The target was the pyocin activator protein PrtN, or possibly one domain of it. Its site combined helical side chains with neighbouring loops and strands, and the binder was an antibody Fv. All structures and binding effects described here came from computer models and their evaluation, and none was measured.

Target sequence: MAKFAPTMNTYQMLFIRYMSPVISLETVVKDYLVHMSIEHAKRLGSRQELPFPVARLGEKGKASWVVNLSDLAVYIDKQTAIAQQDHKAMHNN

Starting Fv: VH: QVQLQQSAAELARPGASVKMSCKASGYTFTFYLMHWIKQRPGQGLEWIGYIVPDVGYTEYNQKFRDKTTLTADKSSSTAYMQLSSLTSEDSAVYYCARMDMYTAGFDYWGQGTLVTVSA VL: QAVVTQESALTTSPGETVTLTCRSSTGAVTLGHAANWVQEKPDHLFTGLIGGTSIRLPGVPARFSGSLIGDKAALTITGAQTEDEAIYFCALLYNKRFVFGGGTKLTVL

Modelled complex:
């Protein structure tokens, strides 16, 4: 079985895409939670019910929700690990 | 220790090309971005572009796109910048600067390569 | 083209707190601009101070901090030292491309 590992980790690949250690919740919803409205995501975020932490940045009334890129990377890795387990179970007897 | 050692000063005529180098040591070359910055005498800094050494991806300031080629050699941990069709406007000191992906910061800088273009 | 504007010169005294600012022609500076602060000392000695708006880079003294103040990025030196006399550049990110400001000459008397 061929072993294949990329030279960059998930965080590094995300950084190349966004060039920032922090991105807006709007961006995360657009790119990774494509079936969810931003209004719904903000409600879940305010209760810390999204699958990754969110923080509020700025003054009250003008604040926006942001996501640390490292937390998004952890989320993506968790989803990938679950998918790999499921794939193995379906193909290993 | 992180070090970025740049190549020696260049003296060139108008219309020529120069290729300078930035040799990295003390870290894993492919885990960081390499930026290039221009400083003309008595003037501030101009951002030229960056390369992602691991994959060869580049982004350029539009002003420099037709002037500049950025490359990297992973095996020697060396970034290169070639300037073509030199004019007197290209006389400057050119710096390489490493960017850490976790801070988005230009954390370590080379000592600079002086390019002088004269008739 | 975006223009990044800094104070041309500021003067402070040892022990004082001084704040340098970095303004974008396109509007308010946000975390997405990934503001950088870089120090230039004589003989073209460049040192990175701050990345990602507020993250102190390796070896940078704790007296240097980065933030957003109003619509601008800011570098604050709390308790300025005589060796802080230098030129300070900011850089802002626009669509994967950085733009440097003109630099601020800080004099410490």
């Amino acid at each position: 079985m061929a072993k294949f590992a990329p030279t960059m980790n998930t965080y590094q690949m995300l950084f190349i895409r966004y060039m920032s250690p922090v991105i807006s919740l709007e961006t995360v919803v657009k790119d990774y939670l494509v079936h969810m409205s931003i209004e719904h995501a903000k409600r879940l975020g305010s209760r810390q019910e999204l699958p990754f932490p969110v923080a509020r940045l700025g003054e009250k009334g003008k604040a926006s929700w942001v996501v640390n890129l490292s937390d998004l990377a952890v989320y993506i890795d968790k989803q990938t690990a679950i998918a790999q387990q499921d794939h193995k179970a379906m193909h290993n007897n | 220790q992180v070090q970025l050692q740049q190549s020696a000063a260049e003296l060139a005529r108008p219309g020529a090309s120069v290729k300078m180098s930035c040799k990295a040591s003390g870290y894993t070359f492919t885990f960081y971005l390499m930026h290039w910055i221009k400083q003309r005498p008595g003037q501030g800094l101009e951002w030229i572009g960056y390369i992602v050494p691991d994959v060869g991806y580049t982004e350029y300031n539009q002003k420099f796109r037709d002037k500049t080629t950025l490359t990297a050699d992973k095996s020697s941990s060396t970034a290169y910048m070639q300037l073509s069709s030199l004019t007197s406007e290209d006389s400057a000191v050119y710096y390489c600067a490493r960017m850490d992906m976790y801070t988005a910061g230009f954390d370590y800088w080379g000592q600079g390569t002086l390019v002088t273009v004269s008739a | 083209q975006a223009v990044v504007t800094q104070e041309s010169a500021l003067t402070t005294s040892p022990g004082e707190t001084v704040t340098l600012t970095c303004r974008s022609s396109t509007g308010a500076v946000t975390l997405g601009h990934a503001a950088n602060w870089v120090q230039e000392k004589p003989d073209h000695l460049f040192t990175g101070l701050i990345g990602g708006t507020s993250i102190r880079l390796p070896g940078v003294p704790a007296r240097f901090s980065g933030s957003l103040i109003g619509d601008k990025a800011a570098l604050t030196i709390t308790g300025a030292q005589t060796e802080d006399e230098a030129i300070y550049f900011c850089a802002l990110l626009y669509n994967k491309r950085f733009v440097f400001g003109g630099g601020t000459k800080l004099t410490v008397l």

Numbering runs sequentially along each chain, without an antibody numbering scheme. Binder residues carry the prefix VH or VL, and unprefixed residues belong to the target.

In the starting model, CDR-H3 lay against the helical residues Y11, Q12, F15 and I16, while CDR-H2 reached T7, M8 and I16. VH L33, VH Y50 and VL L93 gathered around the loop residue M19, and VL L31 touched V22 and L57 in the strands. Each mutant was built from and compared with the parent, meaning the best design up to that point.

## Mutant 1: VH M101->Y and VL L93->M

VH M101, in CDR-H3, packed against Q12, F15 and I16 and made a backbone hydrogen bond to Y11. VL L93, in CDR-L3, touched M19. With tyrosine and methionine in their places, the mutant was predicted to perform worse than the parent and was set aside. No reliable binding pose emerged. A rigid ring may have fitted the helix poorly, but the two mutations could not be separated.

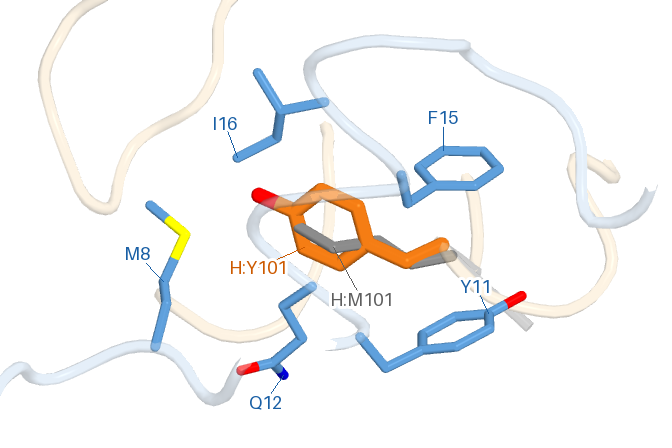
VH M101->Y overlaid on the parent's pose near M8, Y11, Q12, F15 and I16, with the old side chain gray, the new one orange and target residues blue. Dashes in these pictures mark polar contacts in a single prediction; the text goes by what most predictions agree on, which may be fewer bonds.

## Mutant 2: VH M101->V

The same methionine, lying across Q12, F15 and I16, was changed alone to valine. Contact with the target was expected to weaken, and the parent was retained. Again the model could not place the Fv with confidence. Valine is hydrophobic but short and branched near the backbone, so it probably could not follow the surface as methionine did.

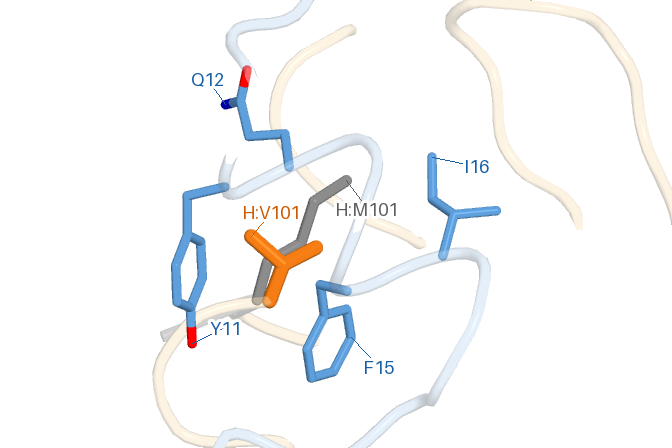
VH M101->V overlaid on the parent's pose beside Y11, Q12, F15 and I16.

## Mutant 3: VL L31->I

VL L31, in CDR-L1, rested on V22 and L57 and was exchanged for its isomer. Predicted binding surpassed that of the parent, and this mutant became the new parent. Isoleucine kept both contacts, while VH L33 gained one with F15. Moving the branch point may have improved the fit to this hydrophobic patch.

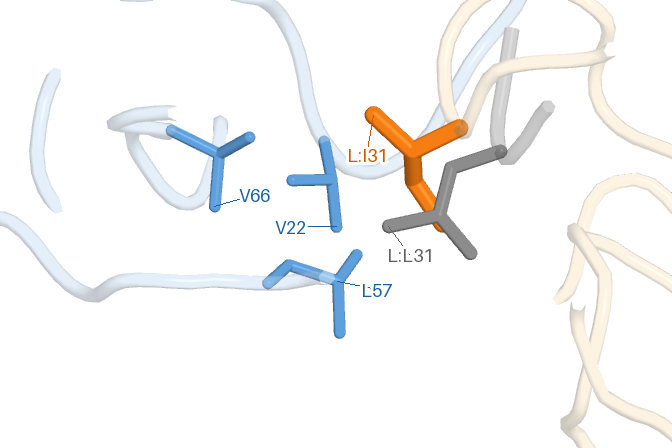
VL L31->I with V22, L57 and V66.

## Mutant 4: VH M101->L and VH Y102->I

In this parent, VH M101 covered Q12 and F15, and its neighbour VH Y102 lay against Y11. After their replacement by leucine and isoleucine, the Fv was predicted to bind far more weakly, and the pair was dropped. No dependable pose was found. Both new residues were hydrophobic, which suggested that the helix required particular shapes as well.

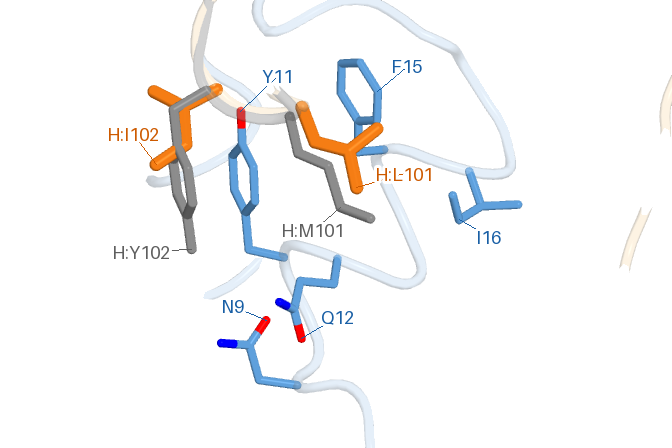
VH M101->L and VH Y102->I overlaid on the parent's pose near N9, Y11, Q12, F15 and I16.

## Mutant 5: VH Y102->R and VL K96->L

Arginine replaced the tyrosine that contacted Y11, and leucine replaced a CDR-L3 lysine that lay along R17 and M19. The prediction was looser binding, so neither was kept. VH R102 only grazed Y11 and P21, and VL L96 merely brushed the stretch from I16 to M19. Losing the aromatic face, the long lysine chain or both probably accounted for the decline.

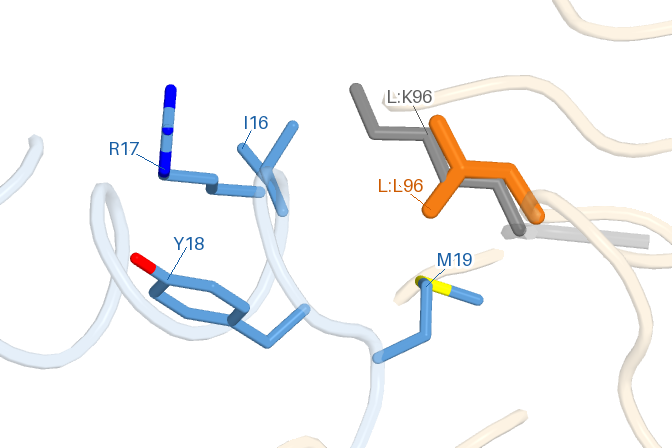
VL K96->L beside I16, R17, Y18 and M19.

## Mutant 6: VH V52->K and VL K96->D

VH V52, in CDR-H2, packed against I16, and VL K96 against R17 and M19. Changing them to lysine and aspartate was computed to be strongly negative for binding, and the parent stood. The pose became uncertain. Aspartate might seem a natural partner for R17, but it lacks lysine's hydrocarbon length, and the other mutation put a charge against hydrophobic I16. Either could have been costly.

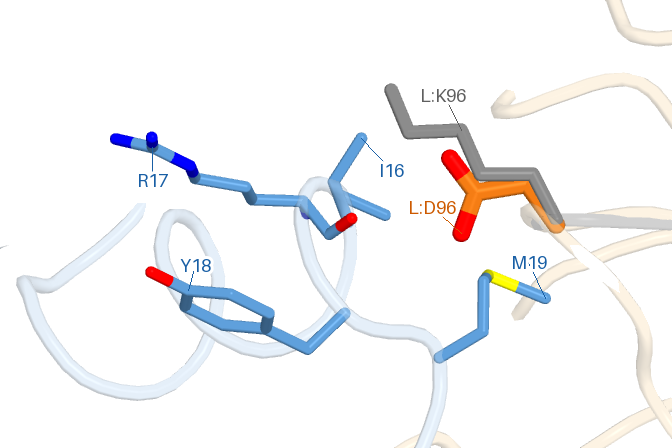
VL K96->D overlaid on the parent's pose beside I16, R17, Y18 and M19.

## Mutant 7: VH T103->I and VH A104->M

These CDR-H3 mutations enlarged a threonine that skimmed P21 and an alanine that touched F15. The mutant performed worse than the parent in the prediction and was discarded. VH M104 reached F15, M19 and P21, whereas VH I103 found no lasting partner.

The pose also shifted. New contacts formed with M8, Q12 and the I16 backbone, but VH V55 lost M8, VH M99 lost F15 and VL I31 lost V22. The added bulk may have displaced the Fv from its established seat.

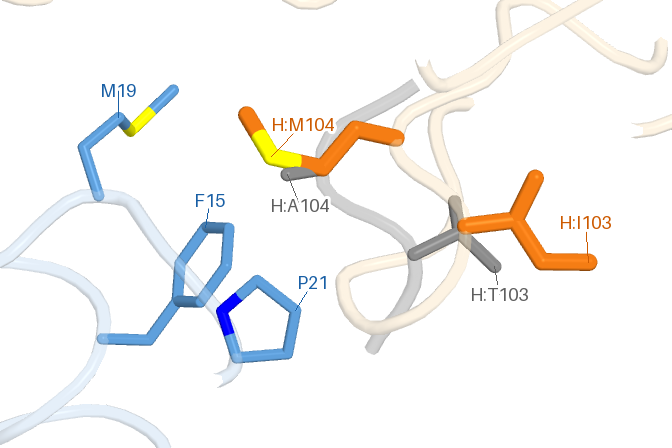
VH A104->M and VH T103->I with F15, M19 and P21.

## Mutant 8: VH Y50->W and VH T103->I

Tryptophan replaced the CDR-H2 tyrosine that bordered M19, and isoleucine replaced the threonine at the edge of P21. Contact was expected to weaken greatly, and the mutant was not pursued. It had no well-defined pose. Crowding around M19 was plausible, although VH T103->I, now present in two declining mutants, could also have contributed.

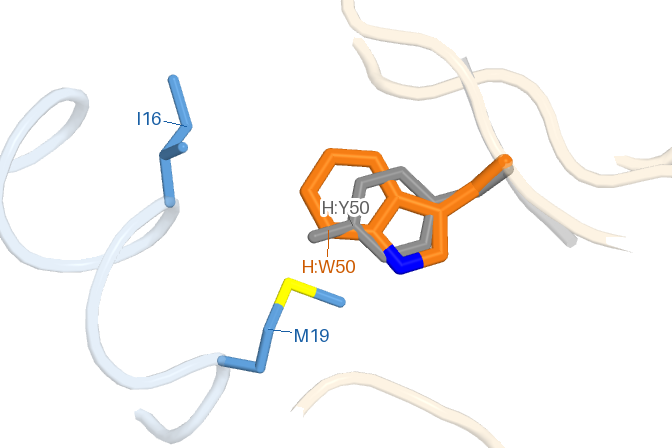
VH Y50->W near I16 and M19.

## Mutant 9: VH H35->W and VH Y102->I

VH H35, in CDR-H1, made only glancing contact with M19, while VH Y102 packed against Y11. With tryptophan and isoleucine substituted, predicted binding trailed far behind that of the parent, which stayed in place. No trustworthy pose remained. VH position 35 usually lies near the junction of the variable domains, where tryptophan may have lacked room, and the ring against Y11 was lost as well.

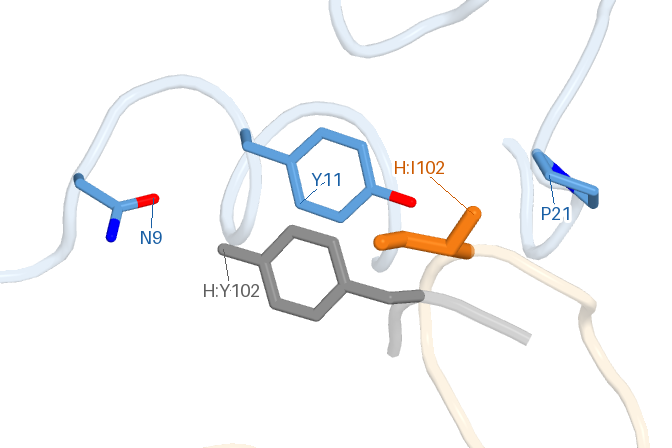
VH Y102->I near N9, Y11 and P21.

## Mutant 10: VH Y102->D and VH A104->L

The residues touching Y11 and F15 became aspartate and leucine, respectively. The Fv was then predicted to bind more weakly, and both mutations were left behind. It adopted a different pose, with VH D102 forming a salt bridge to R17 and VH L104 contacting I16 and M19. The new charge pair apparently did not make up for abandoning the original fit.

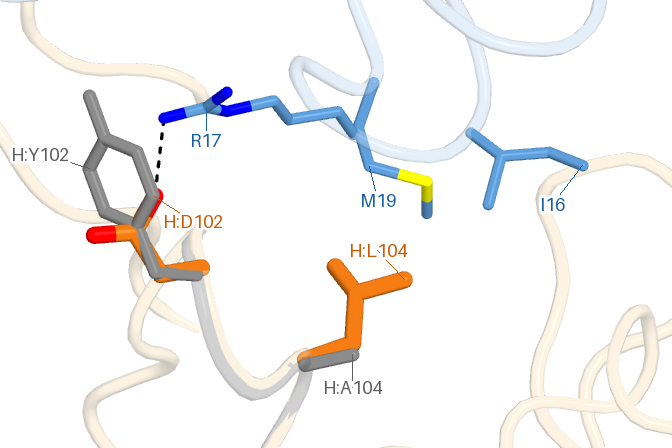
VH A104->L and VH Y102->D with I16, R17 and M19, the parent overlaid on the mutant's pose.

## Mutant 11: VH V55->I and VH Y57->V

In CDR-H2, VH V55 packed against M8 and VH Y57 lightly touched I16. Introducing isoleucine and valine gave tighter modelled binding, and both were carried forward. Yet VH I55 only brushed I16, and VH V57 had no consistent target contact. These contacts did not explain the gain.

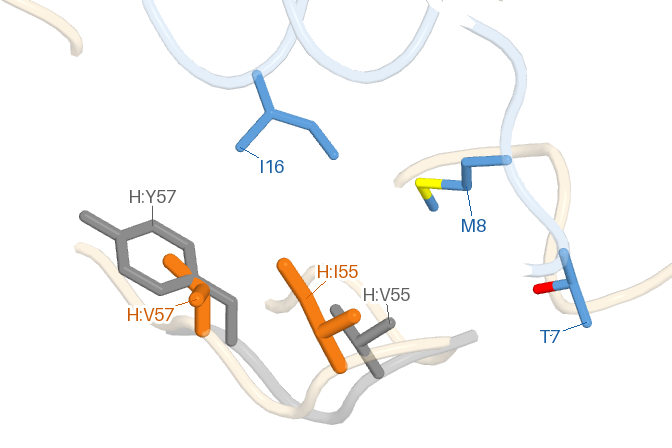
VH V55->I and VH Y57->V near T7, M8 and I16.

## Mutant 12: VH V57->N and VL G32->E

Neither VH V57 nor VL G32, in CDR-L1, had a steady partner on the target. Their change to asparagine and glutamate was computed to be positive for binding, and the mutant became the parent. VH N57 just reached I16. VL E32 packed against I23 and S24 and formed hydrogen bonds with the S24 backbone and the side chains of S24 and T27.

A carboxylate is well suited to accepting bonds from hydroxyl groups and backbone amides. This new polar anchor was the likelier source of the gain, although it was not tested alone.

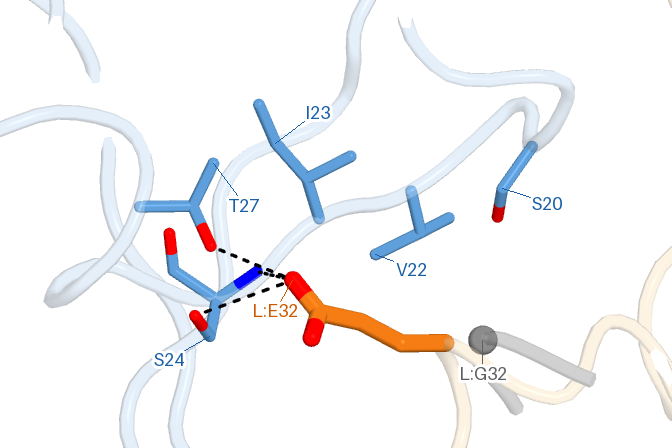
VL G32->E with S20, V22, I23, S24 and T27.

## Mutant 13: VH M101->W

Tryptophan alone replaced the methionine that covered Q12 and F15 and bonded to Y11 through its backbone. The mutant was predicted to perform far worse than the parent and was rejected. VH W101 nevertheless kept those contacts and added M8 and I16, so contacts alone did not explain the loss. Since smaller and larger replacements had both fared poorly, methionine's slender, flexible shape probably mattered more than the area covered.

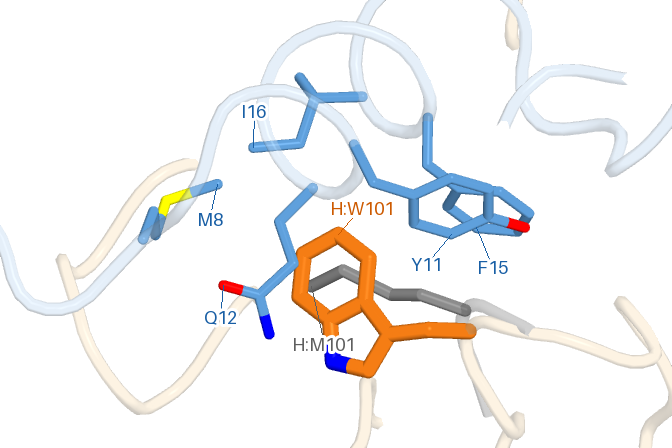
VH M101->W with M8, Y11, Q12, F15 and I16.

## Mutant 14: VH D54->F and VL L93->M

VH D54, in CDR-H2, lay against M8, and VL L93 against M19. With phenylalanine and methionine there, binding was expected to persist about unchanged, and the parent was kept. VH F54 spread over P6, T7 and M8, VL M93 still touched M19, and VL F98 joined it. The extra hydrophobic contact brought no evident net benefit. The apparent tolerance of VL M93 also hinted that VH M101->Y had been the main liability in mutant 1.

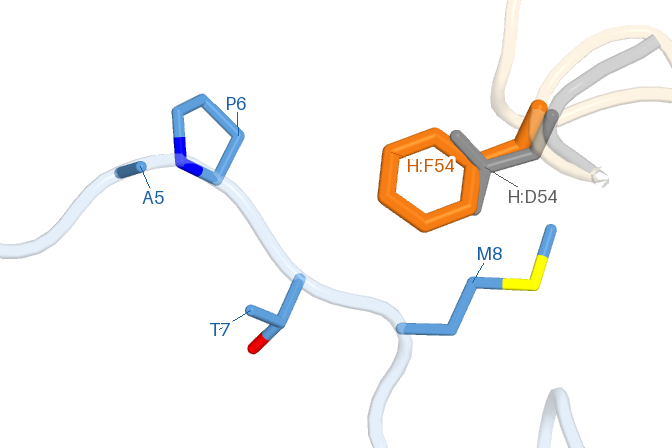
VH D54->F beside A5, P6, T7 and M8.

## Mutant 15: VH D54->Q and VL L93->N

The same two residues, touching M8 and M19, were changed to amides. Predicted binding exceeded that of the parent, and both mutations were adopted. VH Q54 packed against T7 and M8, and VL N93 formed hydrogen bonds to the backbone of Y18 and M19. VH V52 gained contact with M8 and VL I31 a backbone hydrogen bond to S20, while VH A104 lost a contact with P21.

Asparagine could satisfy backbone groups in a way that the leucine and methionine side chains could not. That offered a plausible reason, though the glutamine may have shared the credit.

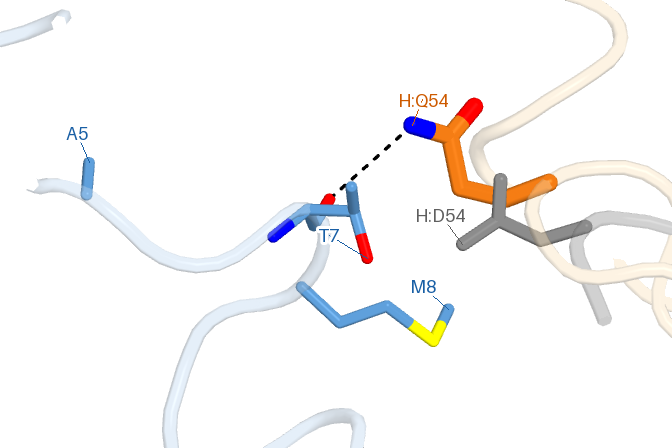
VH D54->Q beside A5, T7 and M8.

## Mutant 16: VH I55->F and VH A104->D

VH I55 by then packed against M8, and VH A104 against F15. Following their change to phenylalanine and aspartate, the Fv was predicted to bind more weakly, and the parent was unchanged. VH F55 reached M8, M13 and I16, and VH D104 touched F15 and P21. CDR-H3 also gained contacts with I16 and N9.

However, VH V52 lost M8, and both VL I31 and VL A34 lost their hold on S20. Added bulk may have drawn the Fv off that loop, and a carboxylate beside F15 probably paid a price for shedding water.

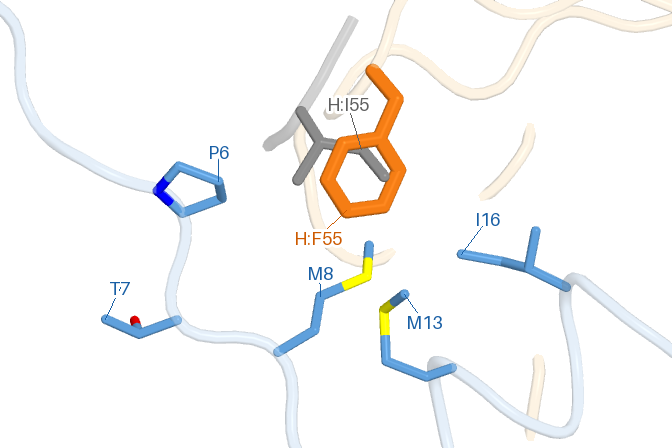
VH I55->F with P6, T7, M8, M13 and I16.

## Mutant 17: VH Y50->H and VH I55->V

Histidine replaced the tyrosine on M19, and the isoleucine on M8 reverted to valine. The model indicated roughly steady binding, so the parent was retained. Both new residues kept those partners, although VH V52 lost M8 and VL N93 lost its bond to the M19 backbone. Somewhat smaller residues of similar shape thus seemed acceptable at both positions.

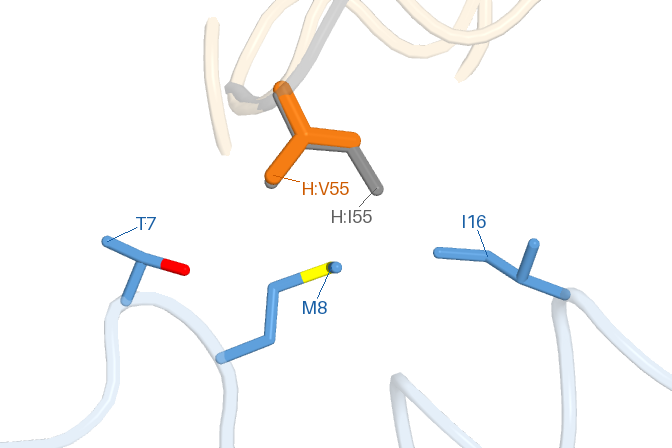
VH I55->V near T7, M8 and I16.

## Mutant 18: VL I31->L and VL E32->G

VL I31 packed against V22, L57 and V66, and VL E32 held its hydrogen bonds to S24 and T27. Restoring the starting leucine and glycine was computed to be negative for binding, and the reversions were not kept. VL L31 retained V22, L57 and the backbone bond to S20 but lost V66. VL G32 only skimmed S20 and V22. The loss of both packing and the polar anchor probably explained the decline, in agreement with mutants 3 and 12.

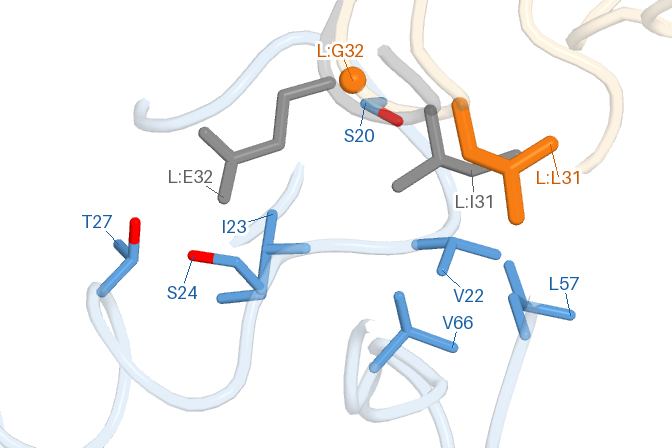
VL I31->L and VL E32->G with S20, V22, I23, S24, T27, L57 and V66.

## The resulting Fv

The best design was mutant 15, which carried VH D54->Q, VH V55->I, VH Y57->N, VL L31->I, VL G32->E and VL L93->N. It was predicted to bind far better than the starting Fv, and its interface was modelled with confidence.

Final Fv: VH: QVQLQQSAAELARPGASVKMSCKASGYTFTFYLMHWIKQRPGQGLEWIGYIVPQIGNTEYNQKFRDKTTLTADKSSSTAYMQLSSLTSEDSAVYYCARMDMYTAGFDYWGQGTLVTVSA VL: QAVVTQESALTTSPGETVTLTCRSSTGAVTIEHAANWVQEKPDHLFTGLIGGTSIRLPGVPARFSGSLIGDKAALTITGAQTEDEAIYFCALNYNKRFVFGGGTKLTVL

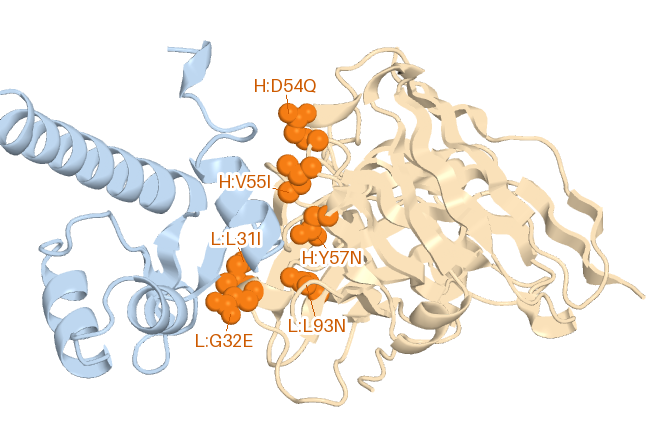
The whole final complex, with the target pale blue, the Fv pale orange and side chains that differ from the start shown as orange spheres.

## What PrtN asked of a binder

At the helix bearing Y11, Q12 and F15, the predictions favored the original CDR-H3: flexible methionine at VH 101, tyrosine at VH 102 and small alanine at VH 104. The evidence was firmest for methionine, since the other two were changed only in paired mutants. M19 was enclosed by VH L33, VH Y50, VL K96 and VL F98, with histidine apparently tolerated at VH 50. M8 and I16 suited modest aliphatic residues at VH 52 and VH 55, accompanied by glutamine at VH 54.

From the light chain, the predictions favored isoleucine at VL 31 against V22, L57 and V66, glutamate at VL 32 for S24 and T27, and asparagine at VL 93 for the Y18 and M19 backbone.

They disfavored replacing VH M101, along with mutants that enlarged VH A104, placed tryptophan near M19, put charge against F15 or I16, or removed VL K96. Extra contacts alone did not ensure better predicted binding. The favored designs preserved the fit at the helix and added well-matched packing and hydrogen bonds beside it.